The target is a DUF3572 family protein from Pseudomonadota: MALLALSWLLGDGERAERLLSLTGMTVDDLRAGASSPRILAEFIRYLEGHEADLIAAADAIGASPAALVNARIQLERQT

The starting antibody Fv, with its heavy chain (HC) and light chain (LC) each numbered sequentially: VH: QVQLVESGPEMRKPGESLKISCKTSGYTSPFRRIAWVRQLPGKGLQWMGIIFLFFNLARYHPSVQGHVTMSTDSSLTTAYLQWSSLKASDTGIYYCARVRQRGATSYFLDSWGQGTLVTVSS VL: DIQLTQSPDSLAVSLGERATINCKSSQSLLSPEKLRKRLAWYQHKSGQPPKLLFFWASIRASGVSDRFSGSGSGTDFTLTIDNLQAEDVALYYCQHQTLISGNFGQGTKLEIK

Every structure and binding outcome here comes from a computed prediction, and none has been measured.

## HC position 52

What happens when HC F52S puts a small hydroxyl in place of an aromatic ring in CDR-H2? Predicted binding is greatly reduced. The phenylalanine rests against target L4 and S7, whereas serine hydrogen-bonds to S7 and leaves L4. LC L99 also loses its backbone hydrogen bond to target A60. The new polar contact probably cannot repay the lost nonpolar surface.

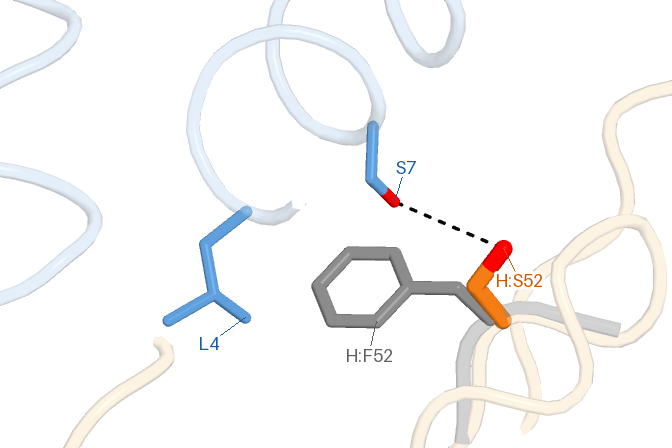
HC F52S beside target L4 and S7, with the old side chain gray, the new one orange and target residues blue. In every panel, a dashed line is a polar contact in that particular model; some don't hold up in repeat predictions, and the text doesn't count them.

## HC position 33

How does HC R33S, in CDR-H1, fare against the starting design? It ranks higher and becomes the best design so far. Arginine touches target G11, while serine makes no lasting contact, and HC F55 slips off target S7. Lost contacts do not explain a gain, though a long, charged side chain may be costly to hold here without an acidic partner.

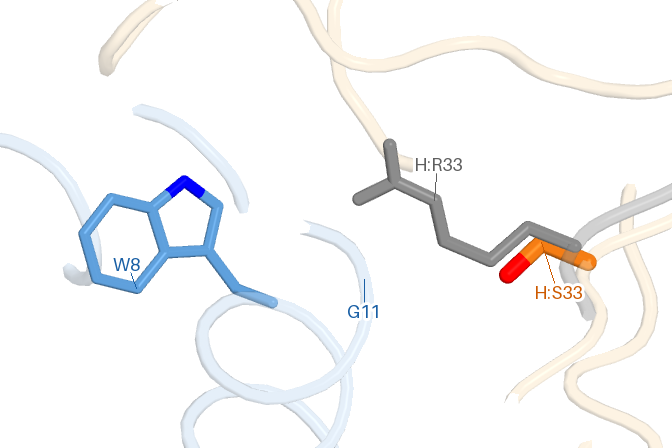
HC R33S with target W8 and G11.

## HC position 54

With HC S33 carried forward, what does HC F54E do in CDR-H2? The mutant ranks far lower. The ring lies across target V27, L30 and R31. Glutamate forms a salt bridge with R31 but gives up the other residues, although HC F31 now reaches V27. This patch appears to value nonpolar cover more than charge pairing.

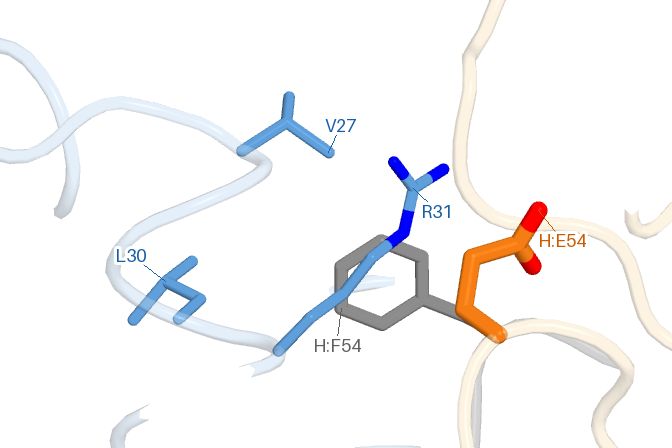
HC F54E with target V27, L30 and R31.

## HC position 102

Does HC R102K, which trades one positive side chain for another in CDR-H3, make a difference? Predicted binding is improved, and the swap joins HC S33 in the best design so far. Neither arginine nor lysine holds a steady contact with the target, so the interface offers no explanation.

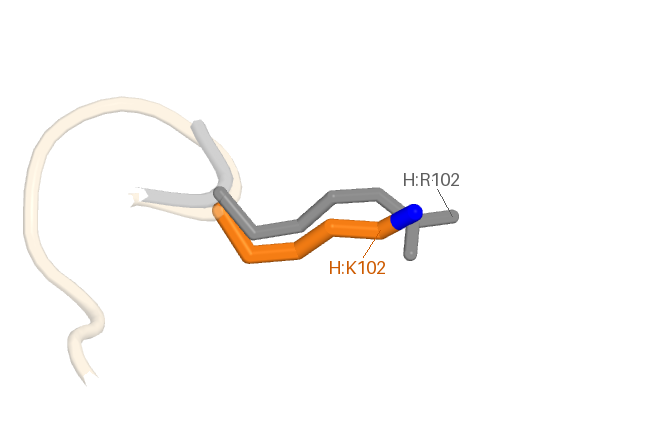
HC R102K, with no target residue near enough to be drawn.

## LC position 100

What comes of placing a large aromatic in CDR-L3 with LC I100Y? Predicted binding is reduced. Isoleucine touches target I61. Tyrosine keeps that contact, adds L4 and A60, and hydrogen-bonds to the L4 backbone, while the HC G103 backbone gains a bond to target R15.

Other contacts give way, however. HC T105 leaves target A56, and backbone hydrogen bonds disappear from HC A104 to target W8 and from LC L99 to target A60. The ring may fit only by shifting the neighboring loops.

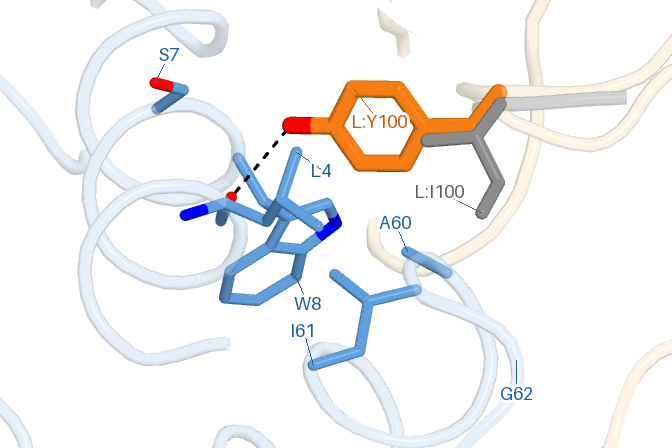
LC I100Y with target L4, S7, W8, A60, I61 and G62.

## HC position 55

How does the target respond to HC F55D, an acid in CDR-H2? This mutant falls far below the best design so far. Phenylalanine nestles among target L3, L6, L10 and A34, and aspartate exchanges all that for a hydrogen bond to S7.

HC F54 shifts from target V27 to L10, LC I100 reaches target L4, and the backbone bonds of HC A104 and LC L99 are lost. A short, charged group is probably a poor filler for such a greasy hollow.

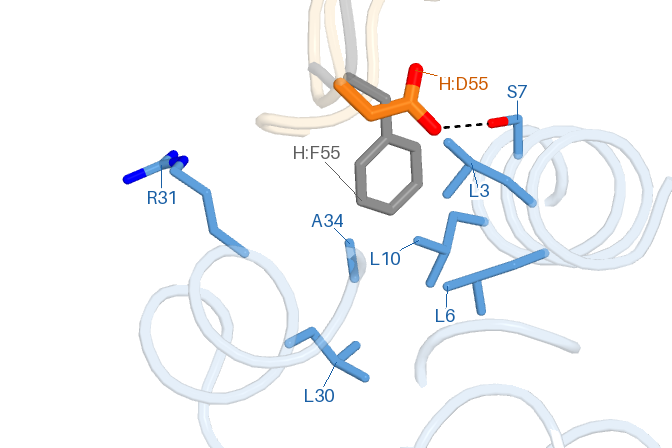
HC F55D among target L3, L6, S7, L10, L30, R31 and A34.

## HC position 30

What about HC P30R in CDR-H1? It ranks lower. Proline and arginine both lean on target V27, so the contacts leave the drop unexplained. Proline restricts the backbone, and losing it may loosen the loop that presents HC F31.

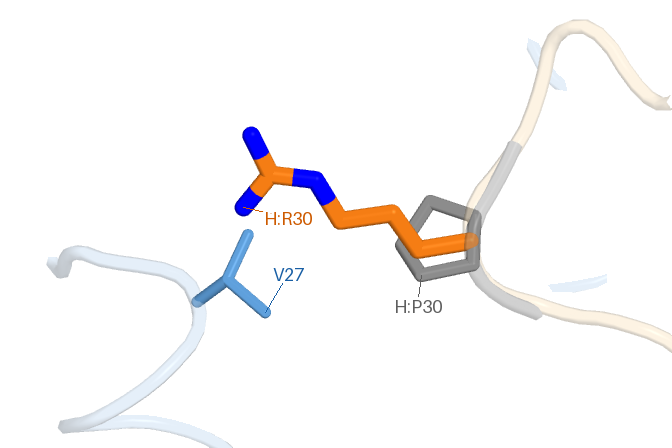
HC P30R next to target V27.

## LC position 100, with alanine

What does shrinking the side chain with LC I100A bring? Predicted binding is reduced again. Alanine forms a backbone hydrogen bond with target A60 but loses isoleucine's contact with I61. HC F55 regains target S7, HC T105 reaches target D59, and HC P30 leaves target V27. A methyl group seems too short to cover I61.

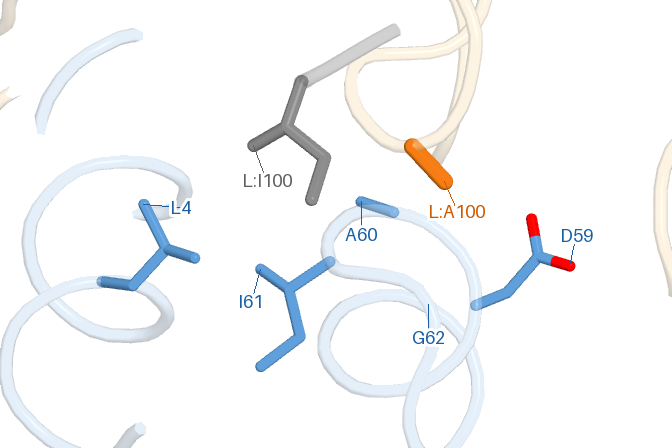
LC I100A with target L4, D59, A60, I61 and G62.

## HC position 103

What follows when HC G103Q gives a CDR-H3 glycine a polar side chain? Predicted binding is essentially unchanged, and glycine stays. Either residue only grazes target R15, suggesting that this position contributes little directly. The backbone bond between LC L99 and target A60 disappears at no evident cost.

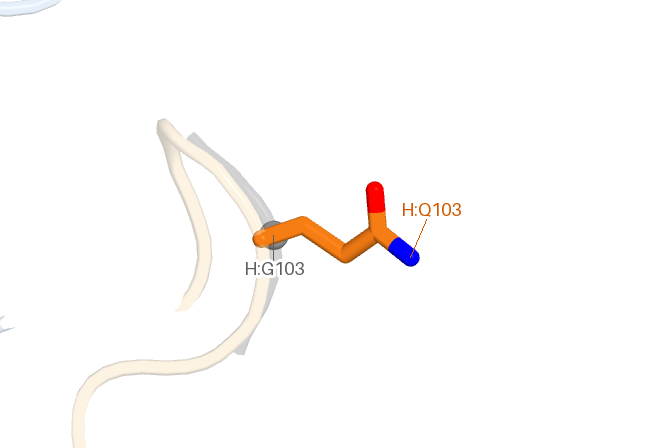
HC G103Q, with no target residue within drawing range.

## HC position 57

How does HC L57M, an exchange of nonpolar side chains in CDR-H2, compare? The mutant ranks lower. Methionine touches target L3 and L4 just as leucine does, and LC I100 gains a contact with L4. The contacts do not account for the result, but compact, branched leucine may fit more snugly than flexible methionine.

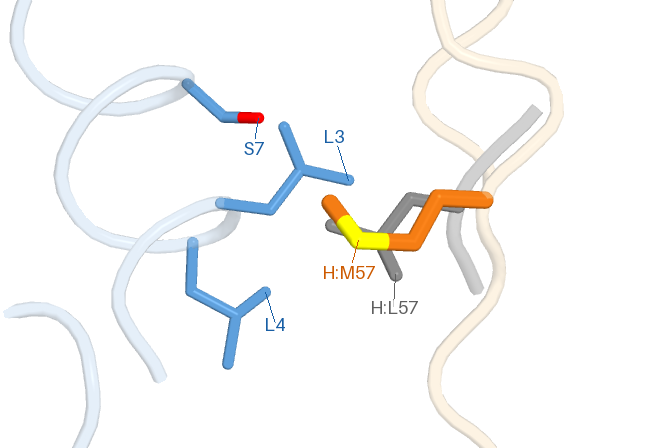
HC L57M with target L3, L4 and S7.

## LC position 99

What is the effect of shortening a CDR-L3 leucine through LC L99V? Predicted binding is reduced. Leucine sits against target W8 and A60 and makes a backbone hydrogen bond to A60, while valine merely brushes D59 and A60.

HC Y107 loses its hydrogen bond to target W8, and HC P30 leaves target V27. New contacts from HC Q101 to target W8 and from HC F55 to target S7 and L30 do not compensate. Leucine's reach to the tryptophan probably matters.

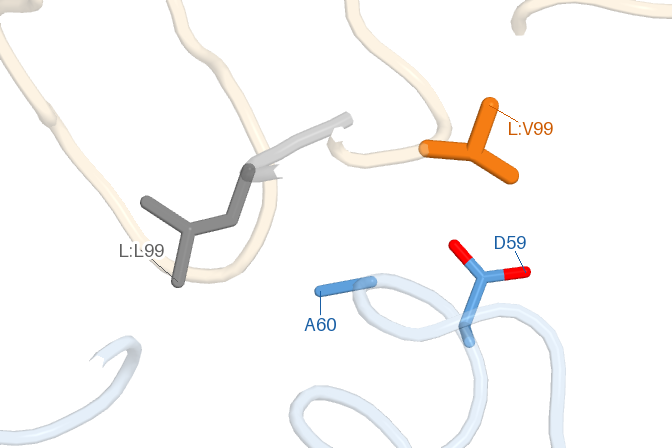
LC L99V near target D59 and A60, with the old binder laid onto the new pose.

## HC position 57, with tryptophan

What does the much larger side chain of HC L57W do? It ranks far lower. Tryptophan still meets target L3 and L4, and LC I100 gains L4, but HC R59 comes away from L4 and LC L99 loses both its side-chain contact and its backbone bond with target A60. The bulky ring likely crowds its neighbors. Together with methionine, it suggests that shape counts here as well as hydrophobicity.

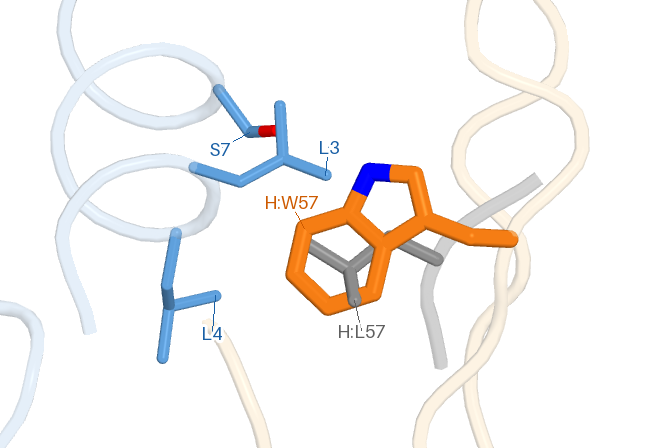
HC L57W with target L3, L4 and S7.

## LC position 100, with leucine

Does moving a branch point, as LC I100L does, change anything? Predicted binding is improved, making this the best design so far, with HC S33 and HC K102 retained. Leucine keeps target I61 and also reaches L4. HC F55 regains target S7, HC Q101 meets target D12, and the HC A104 backbone switches its hydrogen bond from target W8 to R15. LC L99 loses its backbone bond to target A60.

Tyrosine also spans L4 and I61 yet ranks lower, and alanine reaches neither. The site seems to favor a medium aliphatic side chain that bridges them without excess bulk.

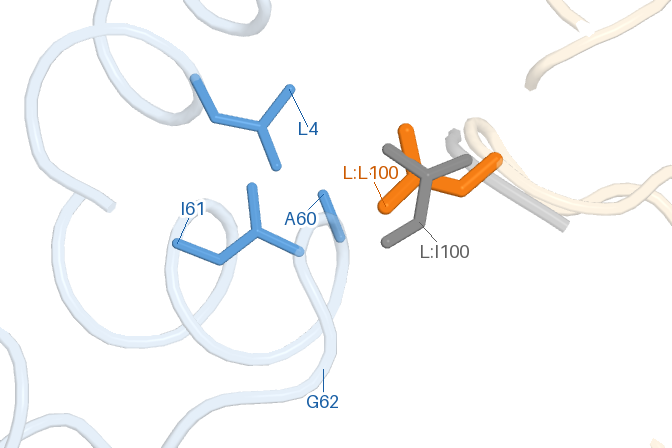
LC I100L with target L4, A60, I61 and G62.

## HC position 101

With LC L100 in place, how does HC Q101R fare in CDR-H3? It ranks lower. Glutamine hydrogen-bonds to the backbone of target W8 and touches G11 and D12. Arginine keeps that bond, trades G11 for contact with W8 and forms a salt bridge with D12, but brings its positive charge close to target R15.

The HC A104 backbone bond returns from R15 to W8, and HC Y107 no longer lies against W8. Repulsion and rearrangement may together outweigh the salt bridge.

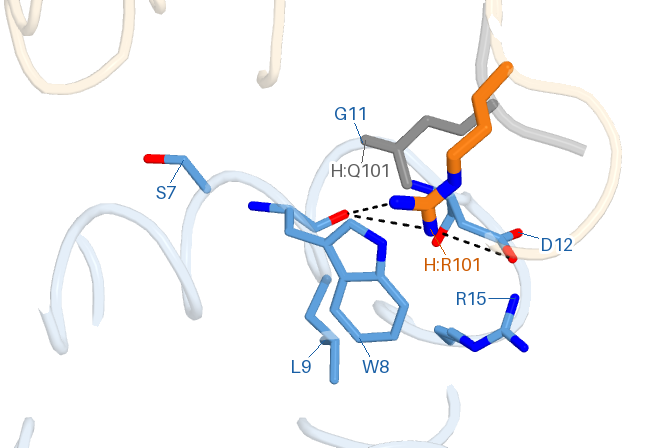
HC Q101R with target S7, W8, L9, G11, D12 and R15.

## HC position 52, with lysine

What happens with the long, positive side chain of HC F52K? Predicted binding is sharply reduced. Phenylalanine covers target L4 and S7, but the mutant's placement on the target is too uncertain for new contacts to be read. Both serine and lysine fare badly here, consistent with a need for the nonpolar ring.

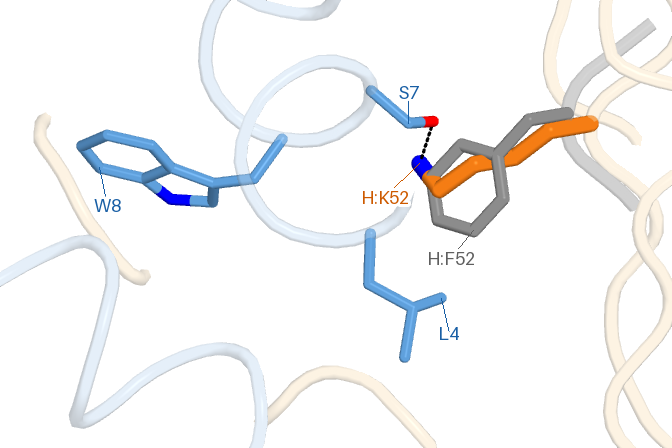
HC F52K with target L4, S7 and W8.

## HC position 55, with asparagine

How does a neutral amide do, in HC F55N? The mutant ranks far below the best design so far. It gives up the ring that lies among target L3, L6, S7, L10 and A34, and no reliable binding arrangement emerges. Since asparagine suffers as aspartate does, the trouble is probably the loss of a large hydrophobic side chain, beyond any effect of charge.

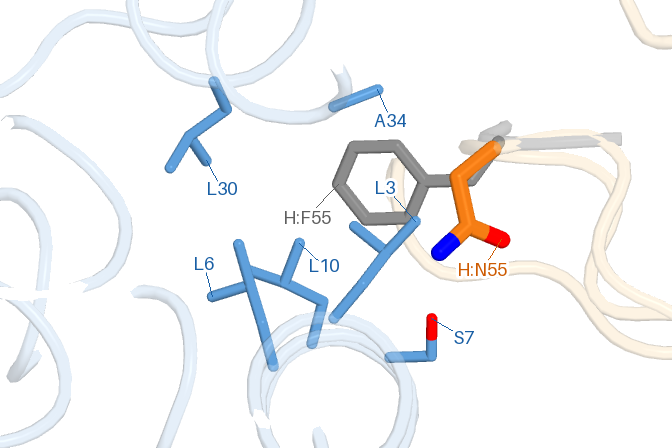
HC F55N, laid onto the earlier design's pose, with target L3, L6, S7, L10, L30 and A34.

## HC position 104

What results from adding bulk in CDR-H3 with HC A104V? Predicted binding is reduced. Alanine hydrogen-bonds through its backbone to target R15. Valine bonds to W8 instead and presses against R15 and A56. Meanwhile HC Y107 loses its hydrogen bond to target W8, and LC L99 leaves target A60. The branched side chain may gain its own contacts at its neighbors' expense.

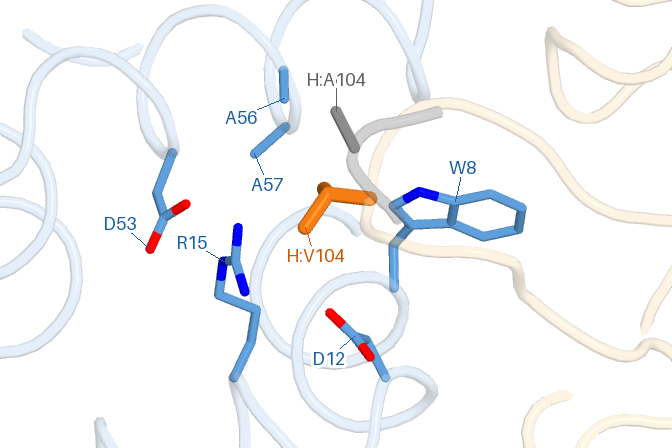
HC A104V with target W8, D12, R15, D53, A56 and A57.

## What the target favors

The best design overall carries HC R33S, HC R102K and LC I100L. It ranks far higher than the start, and its interface is predicted with confidence: VH: QVQLVESGPEMRKPGESLKISCKTSGYTSPFRSIAWVRQLPGKGLQWMGIIFLFFNLARYHPSVQGHVTMSTDSSLTTAYLQWSSLKASDTGIYYCARVRQKGATSYFLDSWGQGTLVTVSS VL: DIQLTQSPDSLAVSLGERATINCKSSQSLLSPEKLRKRLAWYQHKSGQPPKLLFFWASIRASGVSDRFSGSGSGTDFTLTIDNLQAEDVALYYCQHQTLLSGNFGQGTKLEIK

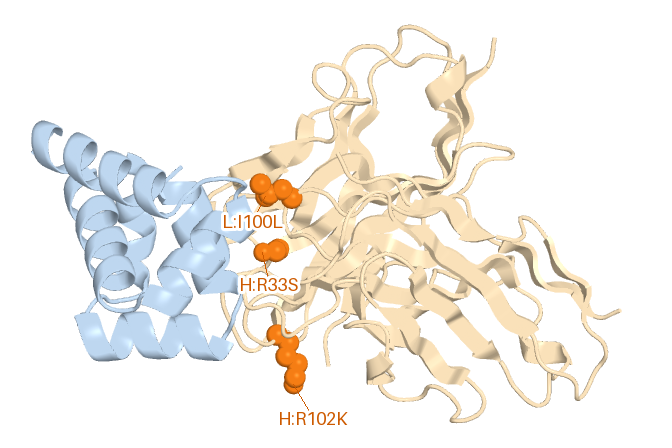
The whole final complex, with the target pale blue, the binder pale orange and side chains that differ from the start as orange spheres.

The predictions favor nonpolar cover over a largely helical surface. The largest losses come in CDR-H2, where the preferred residues are HC F52 on target L4 and S7, HC F54 on target V27, L30 and R31, and HC F55 among target L3, L6, S7, L10 and A34. Target L3 and L4 suit a compact leucine at HC 57. HC F31, never varied, covers target L10, A16 and L30.

In CDR-L3, the predictions prefer leucines: LC L99 for target W8 and A60, and LC L100 for target L4 and I61. In CDR-H3, they prefer neutral HC Q101 near target D12 and R15, and a small HC A104. The hydrogen bond from HC Y107 to target W8 and the salt bridge from LC R38 to target D59 persist, though neither binder residue is varied. Proline at HC 30, serine at HC 33 and lysine at HC 102 are also favored, for less certain reasons.

The predictions argue against trading the CDR-H2 rings for polar or charged groups, adding bulk at HC 57, HC 104 or LC 100, shortening the CDR-L3 side chains, and placing a positive charge beside target R15. A new hydrogen bond or salt bridge does not raise predicted binding here when it costs well-fitted nonpolar contact.